The starting design is a nanobody modelled against the transcriptional regulatory protein LiaR from Actinomycetes, possibly a single domain of it. Every structure and outcome here comes from a prediction, and none from a laboratory measurement.

Target sequence: MDGEAAYRPQLGERELRVLRLVAEGYSNSEIAAELGWSEHTVKNALYDLMARLGVRNRAHAAAYAVRNGLI

Starting nanobody: QVQLQESGGGLVQAGGSLRLSCAASGYTISIFPMGWYRQAPGKEREFVAAIESDGTTYYADSVKGRFTISRDNAKNTVYLQMNSLKPEDTAVYYCAAHEDDDFNNIYWGQGTQVTVSS

The two are predicted to dock like this:
């Protein structure tokens, strides 16, 4: 039994779409173009996503996503 | 050596207001984004508000219309005005400094407790 988080954040479809693009190396403007969102909406989603994951930066978010099978 | 010192937390009745302050040293707040986050016991940390170098603000949906982030560059201080407080706003509130708007580094304060009673 690993000590992995039984209480890890539950991510909705919107958060997962953004996380996948972050993990693919997309910039904020590229994410906005891909999703049809404003950059403001993307940044708002990123502020929320990064807080919920408890990660330090985009590289950490990408590693978290891969490690936890979210992408 | 970024240091962030939060203040202004406390106990408040539902419907009331508080103003949190975050004084920064070792970091010029006008250059990079500043933010507020919160965490209640047993819950994940949640984004509350951010203000970027150009003054653009961002808010979590749960606080829009009730909370306002602002800054005073001369005092190197960021504020969170919290109005119409609800019991679900009860949490430790953290000030954070971002090195850029690509979320490459985050520096955290020690936190200040806000308790909203019904």
């Amino acid at each position: 039994m690993d000590g992995e988080a039984a209480y890890r954040p539950q991510l909705g479809e919107r958060e997962l779409r953004v996380l996948r693009l972050v993990a693919e190396g997309y910039s904020n403007s590229e994410i906005a173009a891909e999703l049809g969102w404003s950059e403001h909406t993307v940044k708002n989603a990123l502020y929320d996503l990064m807080a919920r994951l408890g990660v330090r930066n985009r590289a950490h978010a990408a590693a978290y996503a891969v490690r936890n099978g979210l992408i | 050596q970024v240091q962030l010192q939060e203040s202004g937390g406390g106990l408040v009745q539902a419907g009331g207001s508080l103003r949190l302050s975050c004084a920064a040293s070792g970091y010029t707040i006008s250059i990079f984004p500043m933010g507020w986050y919160r965490q209640a016991p047993g819950k994940e940390r949640e984004f509350v508000a951010a203000i970027e170098s150009d003054g653009t603000t961002y808010y979590a949906d749960s606080v829009k219309g009730r909370f306002t982030i602002s800054r005073d560059n001369a005092k190197n201080t960021v504020y969170l005005q919290m109005n119409s407080l609800k019991p679900e706003d009860t949490a430790v509130y953290y000030c954070a400094a971002h090195e850029d708007d690509d979320f490459n580094n985050i520096y955290w304060g020690q936190g200040t407790q806000v308790t909203v009673s019904s």

Positions are numbered sequentially along each chain, not by an antibody scheme. The nanobody lies along the target helix bearing H40, K43, N44 and Y47, which it meets with CDR2 and framework residue F47. Its framework Y37 rests on target A51, and E44 pairs with target R52. CDR3 reaches across to target L46, M50, N57 and R58. Each mutant is built on the current lead, the best design so far, and compared with it.

## Mutant 1: position 56

The edit is T to M at position 56, where CDR2 grazes target H40. The predicted result looks like a wash. Methionine's longer side chain settles against H40, but the added contact brings no evident benefit, and the starting design stays.

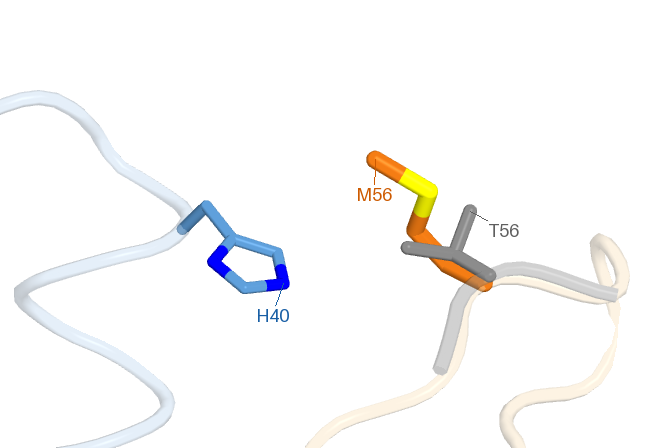
T to M at position 56 beside target H40, with the old side chain gray, the new one orange and target residues blue. Throughout, dashed lines are the polar contacts of just the one model drawn; the text follows the consensus of the predictions, so the two can differ.

## Mutant 2: positions 52, 58 and 103

The edits are E to M at position 52, Y to S at 58 and F to L at 103. Binder E52 pairs with target K43 and hydrogen-bonds to Y47. Binder Y58 lies across target H40, K43, N44 and Y47, while F103 rests on L46, Y47 and M50 and shares a backbone hydrogen bond with R58.

The predicted binding outlook is negative, and no reliable pose emerges. Losing a charge pair and two aromatic rings plausibly removes too much, though the effects cannot be separated.

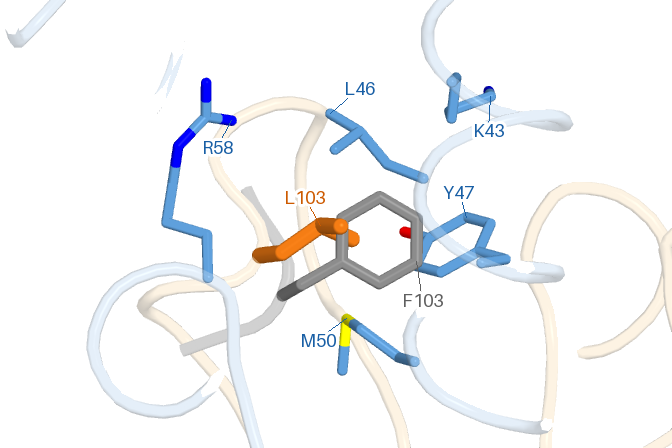
F to L at position 103, with target K43, L46, Y47, M50 and R58.

## Mutant 3: position 57

The edit is T to S at position 57, whose backbone hydrogen-bonds to target H40. The mutant is predicted to bind much like the current lead, which stays. Serine keeps the bond, so threonine's methyl group seems dispensable.

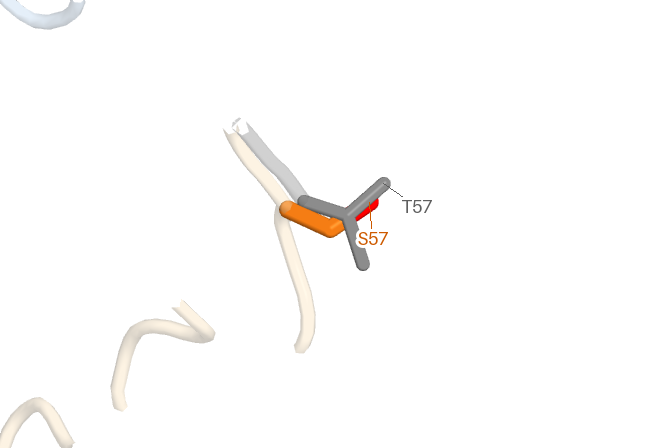
T to S at position 57, with no target residue near enough to draw.

## Mutant 4: position 33

The edit is P to A at position 33, a CDR1 residue that brushes target Y47. The modelled grip is far tighter than before, and this mutant becomes the current lead.

Alanine still only brushes Y47, and the gains appear in CDR3. Binder D102 forms a backbone hydrogen bond with target R58, F103 extends onto N57, and N104 hydrogen-bonds to N57. Removing proline's rigid ring may let the neighbouring loops seat better.

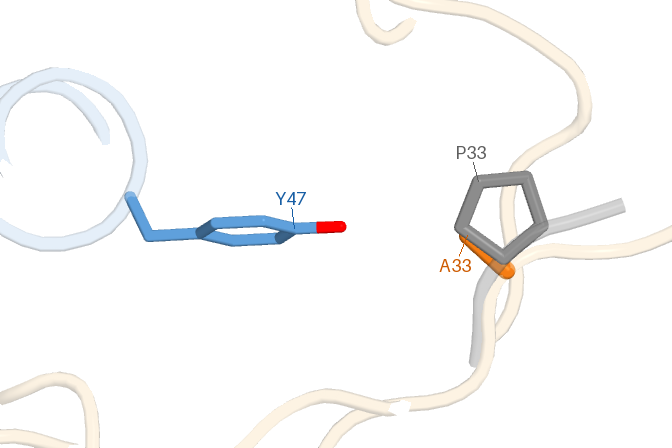
P to A at position 33, with target Y47.

## Mutant 5: positions 56 and 102

The edits are T to M at position 56, which skims target H40, and D to S at 102, which rests on target R58 and bonds to it backbone to backbone. The predicted advantage goes to the mutant, and both edits carry forward.

M56 lies against H40 and S102 keeps both R58 contacts, while binder D101 loses its salt bridge to target K43. These contacts do not explain the gain. Methionine alone was neutral earlier, which hints at serine, but that test preceded the edit at 33.

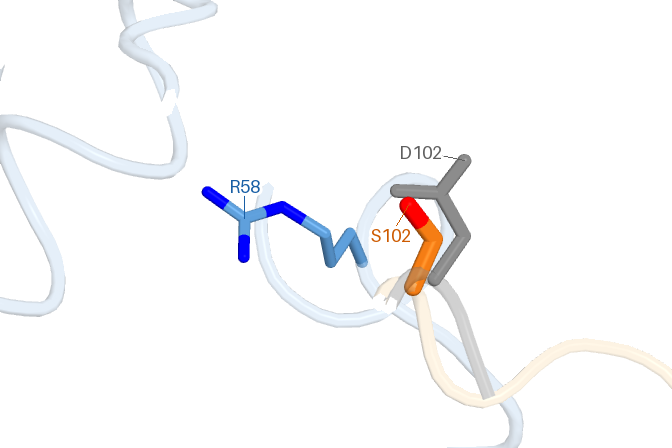
D to S at position 102, with target R58.

## Mutant 6: position 59

The edit is Y to G at position 59, whose backbone hydrogen-bonds to target N44. Predicted recognition is poorer than in the current lead. The bond survives, so the cost may come from glycine's flexibility loosening this stretch of CDR2.

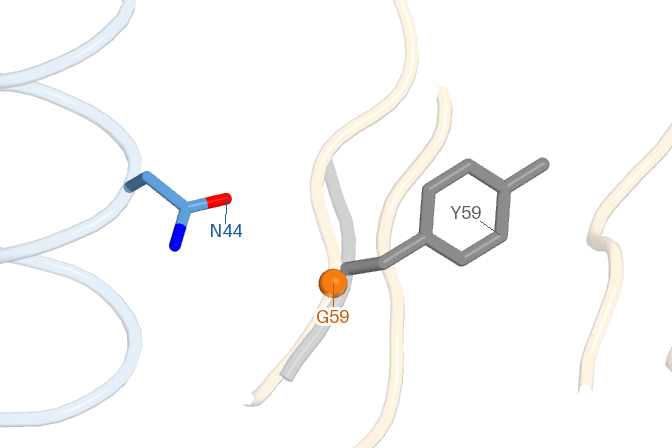
Y to G at position 59, with target N44.

## Mutant 7: position 104

The edit is N to D at position 104, which hydrogen-bonds to target N57. In the prediction, this looks like a step backward. Aspartate keeps the bond, and binder D101 regains target K43 and bonds to R58. Binder E52 also leans on K43, while S102 stops resting on R58. The contacts offer no clear reason for the decline.

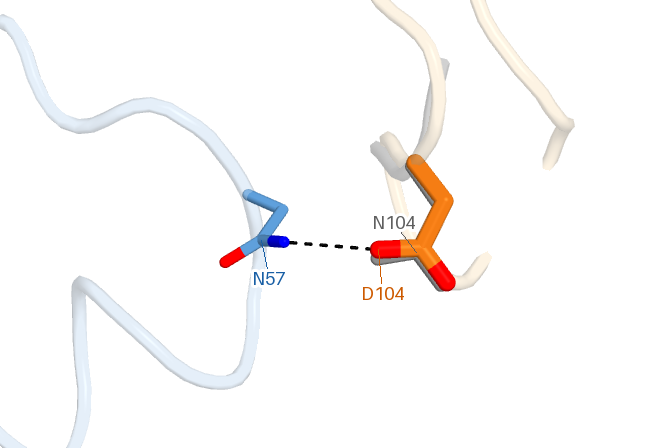
N to D at position 104, with target N57.

## Mutant 8: positions 32 and 59

The edits are F to I at position 32, which lightly touches target K43 and Y47, and Y to F at 59, the backbone partner of N44. The computed binding outlook is neutral, and neither edit is kept. I32 makes no lasting contact, while F59 preserves the bond. Both the ring at 32 and the hydroxyl at 59 appear expendable.

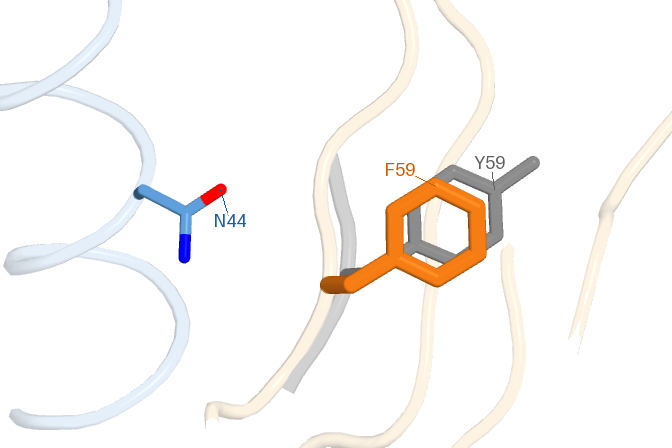
Y to F at position 59, with target N44.

## Mutant 9: positions 50 and 59

The edits are A to L at position 50, which sits against target Y47, and Y to H at 59, bonded to N44. The mutant is predicted to bind far more loosely and finds no dependable pose. Leucine may crowd Y47 where alanine fits, although histidine could contribute.

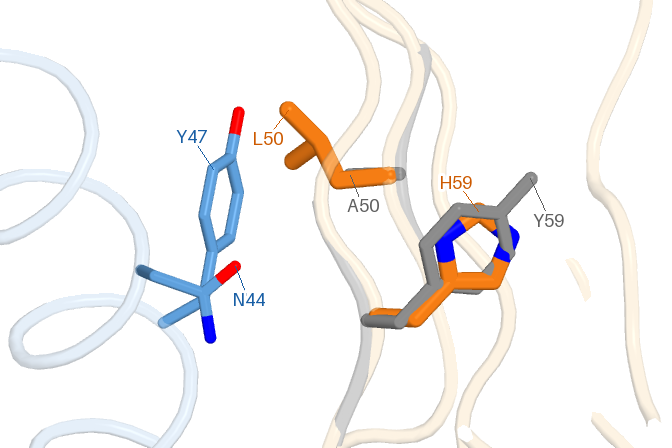
A to L at position 50 and Y to H at 59, laid onto the earlier pose with target N44 and Y47.

## Mutant 10: positions 98 and 103

The edits are H to A at position 98, now just grazing target Y47, and F to I at 103, which covers L46, Y47, M50 and N57. The expected grip is much looser than before.

A98 falls out of contact. I103 keeps the hydrophobic partners but gives up N57, which binder N104 now leans on, and S102 loses target R58. A side chain branched near the backbone may seat the loop less well than a flat ring, though either edit could be responsible.

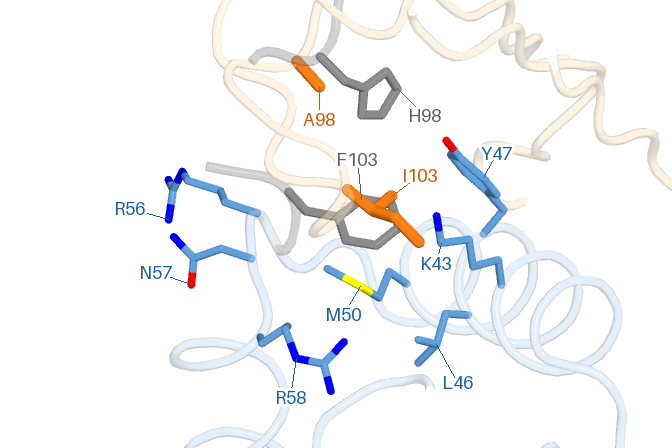
H to A at position 98 and F to I at 103, with target residues including L46, Y47, M50 and R58.

## Mutant 11: positions 102 and 103

The edits are S to P at position 102, bonded to the target R58 backbone, and F to P at 103, on the patch around M50. The predicted advantage stays with the current lead.

P102 only brushes M50 and R58, P103 retains just M50, and binder N104 loses its bond to N57. Proline has no backbone NH to donate and little reach, which probably undermines both hydrogen bonding and packing.

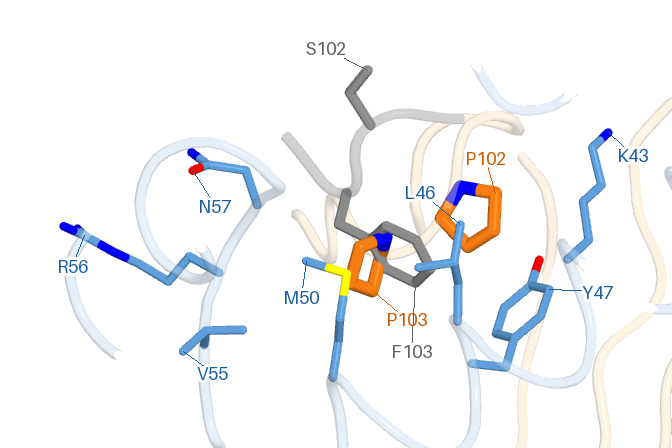
S to P at position 102 and F to P at 103, with target residues including L46, Y47, M50 and N57.

## Mutant 12: positions 53, 56 and 57

The edits are S to D at position 53, M to R at 56 and T to P at 57. S53 has no regular target partner, while M56 and the T57 backbone meet target H40. Modelled recognition is far poorer, with no trustworthy pose. Proline may distort the backbone facing H40, and arginine may be unwelcome near target K43, but neither is tested alone.

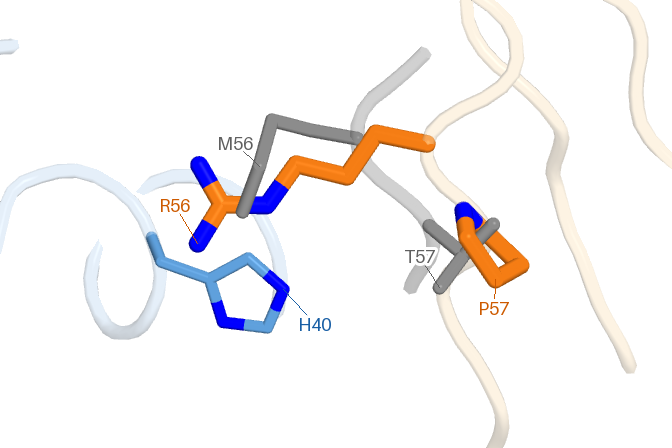
M to R at position 56 and T to P at 57, with target H40.

## Mutant 13: positions 52, 104 and 106

The edits are E to Q at position 52, N to D at 104 and I to M at 106. Binder E52 engages target K43 and Y47, N104 bonds to N57, and I106 has no stable contact. The prediction looks like an improvement, and all three edits enter the current lead.

Q52 hydrogen-bonds to K43 and Y47 and lies against the latter. D104 keeps N57, and M106 brushes target R56. Binder D101 pairs with K43 and bonds to N28, despite nearing the like-charged E39, while M56 and S102 lose their packing contacts. Aspartate at 104 was unfavorable alone, so context seems to matter. Neutralizing position 52 may offset the added charge, but no single edit can be credited.

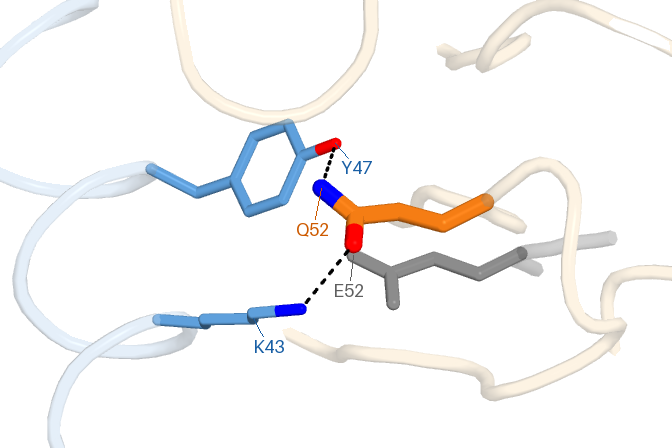
E to Q at position 52, with target K43 and Y47.

## Mutant 14: positions 59 and 103

The edits are Y to S at position 59, bonded to target N44, and F to I at 103, on the hydrophobic patch. The predicted binding outlook is strongly negative, and the pose becomes uncertain. Both positions lose a ring, which may weaken CDR2 support and CDR3 packing together.

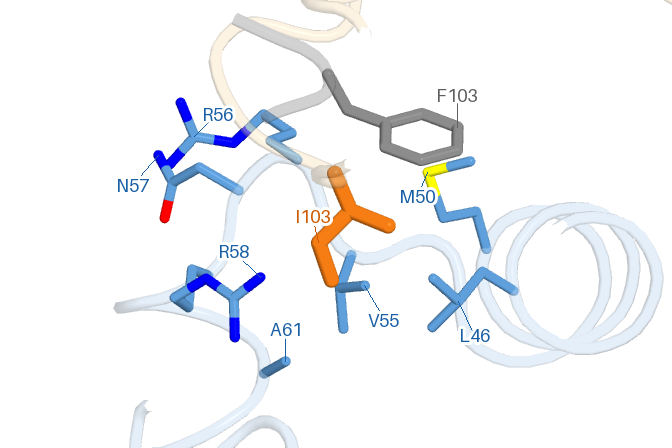
F to I at position 103, with target residues including L46, M50, N57 and R58.

## Mutant 15: positions 58, 59 and 103

The edits are Y to P at position 58, which spans the target helix, Y to F at 59, bonded to N44, and F to A at 103, beside L46 and M50. Binding is predicted to be far looser, with no settled pose. Phenylalanine at 59 was tolerated earlier, so suspicion falls on the rings removed at 58 and 103.

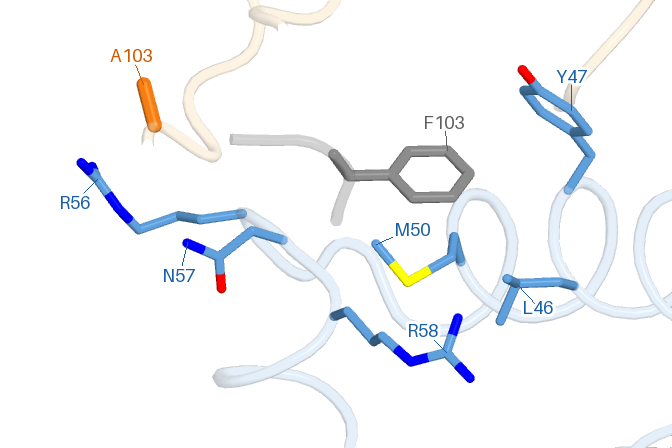
F to A at position 103, laid onto the earlier pose with target residues including L46, Y47 and M50.

## Mutant 16: position 58

The edit is Y to G at position 58, where tyrosine covers target H40, K43, N44 and Y47. The computed grip is far looser than before. Glycine merely skims N44. Binder M56 comes to rest on H40 and K43, and D101 leans on N28 but loses its K43 salt bridge. This single edit suggests that neighbours cannot replace the ring's broad contact.

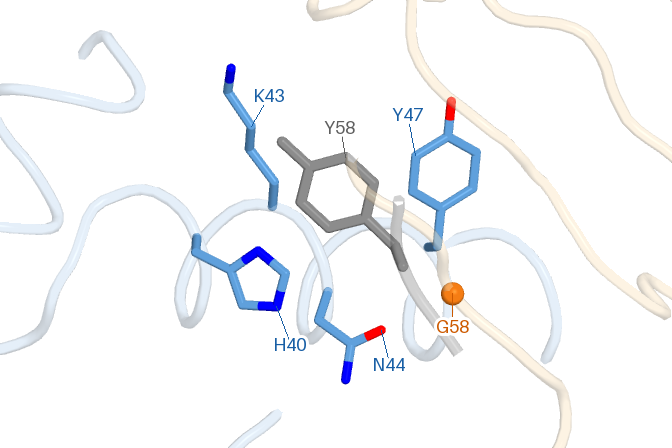
Y to G at position 58, with target H40, K43, N44 and Y47.

## Mutant 17: positions 52, 98 and 105

The edits are Q to E at position 52, bonded to target K43 and Y47, H to G at 98, resting on Y47, and N to D at 105, which has no steady partner. The current lead holds a large predicted advantage.

E52 restores its K43 salt bridge and keeps Y47, and binder D101 no longer sits close to target E39. Neither G98 nor D105 holds a target contact. Losing histidine's support or adding negative charge could each explain the drop.

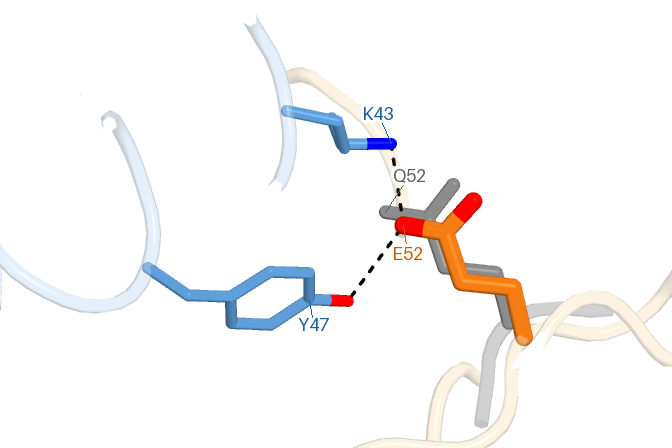
Q to E at position 52, with target K43 and Y47.

## Mutant 18: positions 101, 103 and 104

The edits are D to N at position 101, F to V at 103 and D to N at 104. D101 engages target N28, K43 and R58, F103 covers the hydrophobic patch, and D104 bonds to N57. Predicted recognition is much poorer, and no convincing pose forms. Earlier leads carried N104, so the lost charge at 101 and the smaller side chain at 103 are likelier causes.

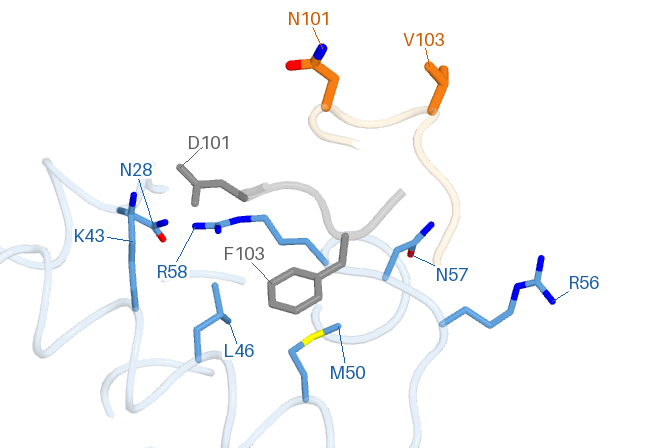
D to N at position 101 and F to V at 103, laid onto the earlier pose with target residues including N28, K43, L46 and M50.

## The final design

Mutant 13 is the best overall, with a confidently modelled interface and predicted binding far better than at the start. It carries A33, Q52, M56, S102, D104 and M106.

Final sequence: QVQLQESGGGLVQAGGSLRLSCAASGYTISIFAMGWYRQAPGKEREFVAAIQSDGMTYYADSVKGRFTISRDNAKNTVYLQMNSLKPEDTAVYYCAAHEDDSFDNMYWGQGTQVTVSS

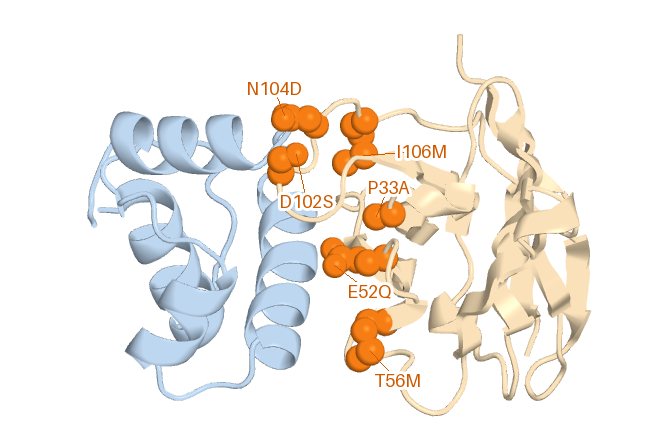
The final complex, with the target pale blue, the binder pale orange and the changed side chains as orange spheres.

## What the target wants

The predictions favor broad aromatic side chains at two binder positions: Y58 across the target helix, and F103 against target L46, Y47 and M50. Every mutant replacing either fares worse, although only 58 is tested alone. Around target Y47, they favor keeping binder F47, a small A50 and H98, with alanine in place of proline at 33.

Target K43 is met by a polar side chain at binder 52 and an aspartate at 101, and the best design uses glutamine at 52. Backbone hydrogen bonds from binder 57, 59 and 102 secure target H40, N44 and R58, with an aromatic residue preferred at 59. Binder 104 supplies a hydrogen bond to target N57, with aspartate favored only alongside other edits.

The predictions argue against glycine at binder 58 or 59. More tentatively, they disfavor bulk at 50, proline in the contacting stretches of CDR2 and CDR3, and extra negative charge added on its own.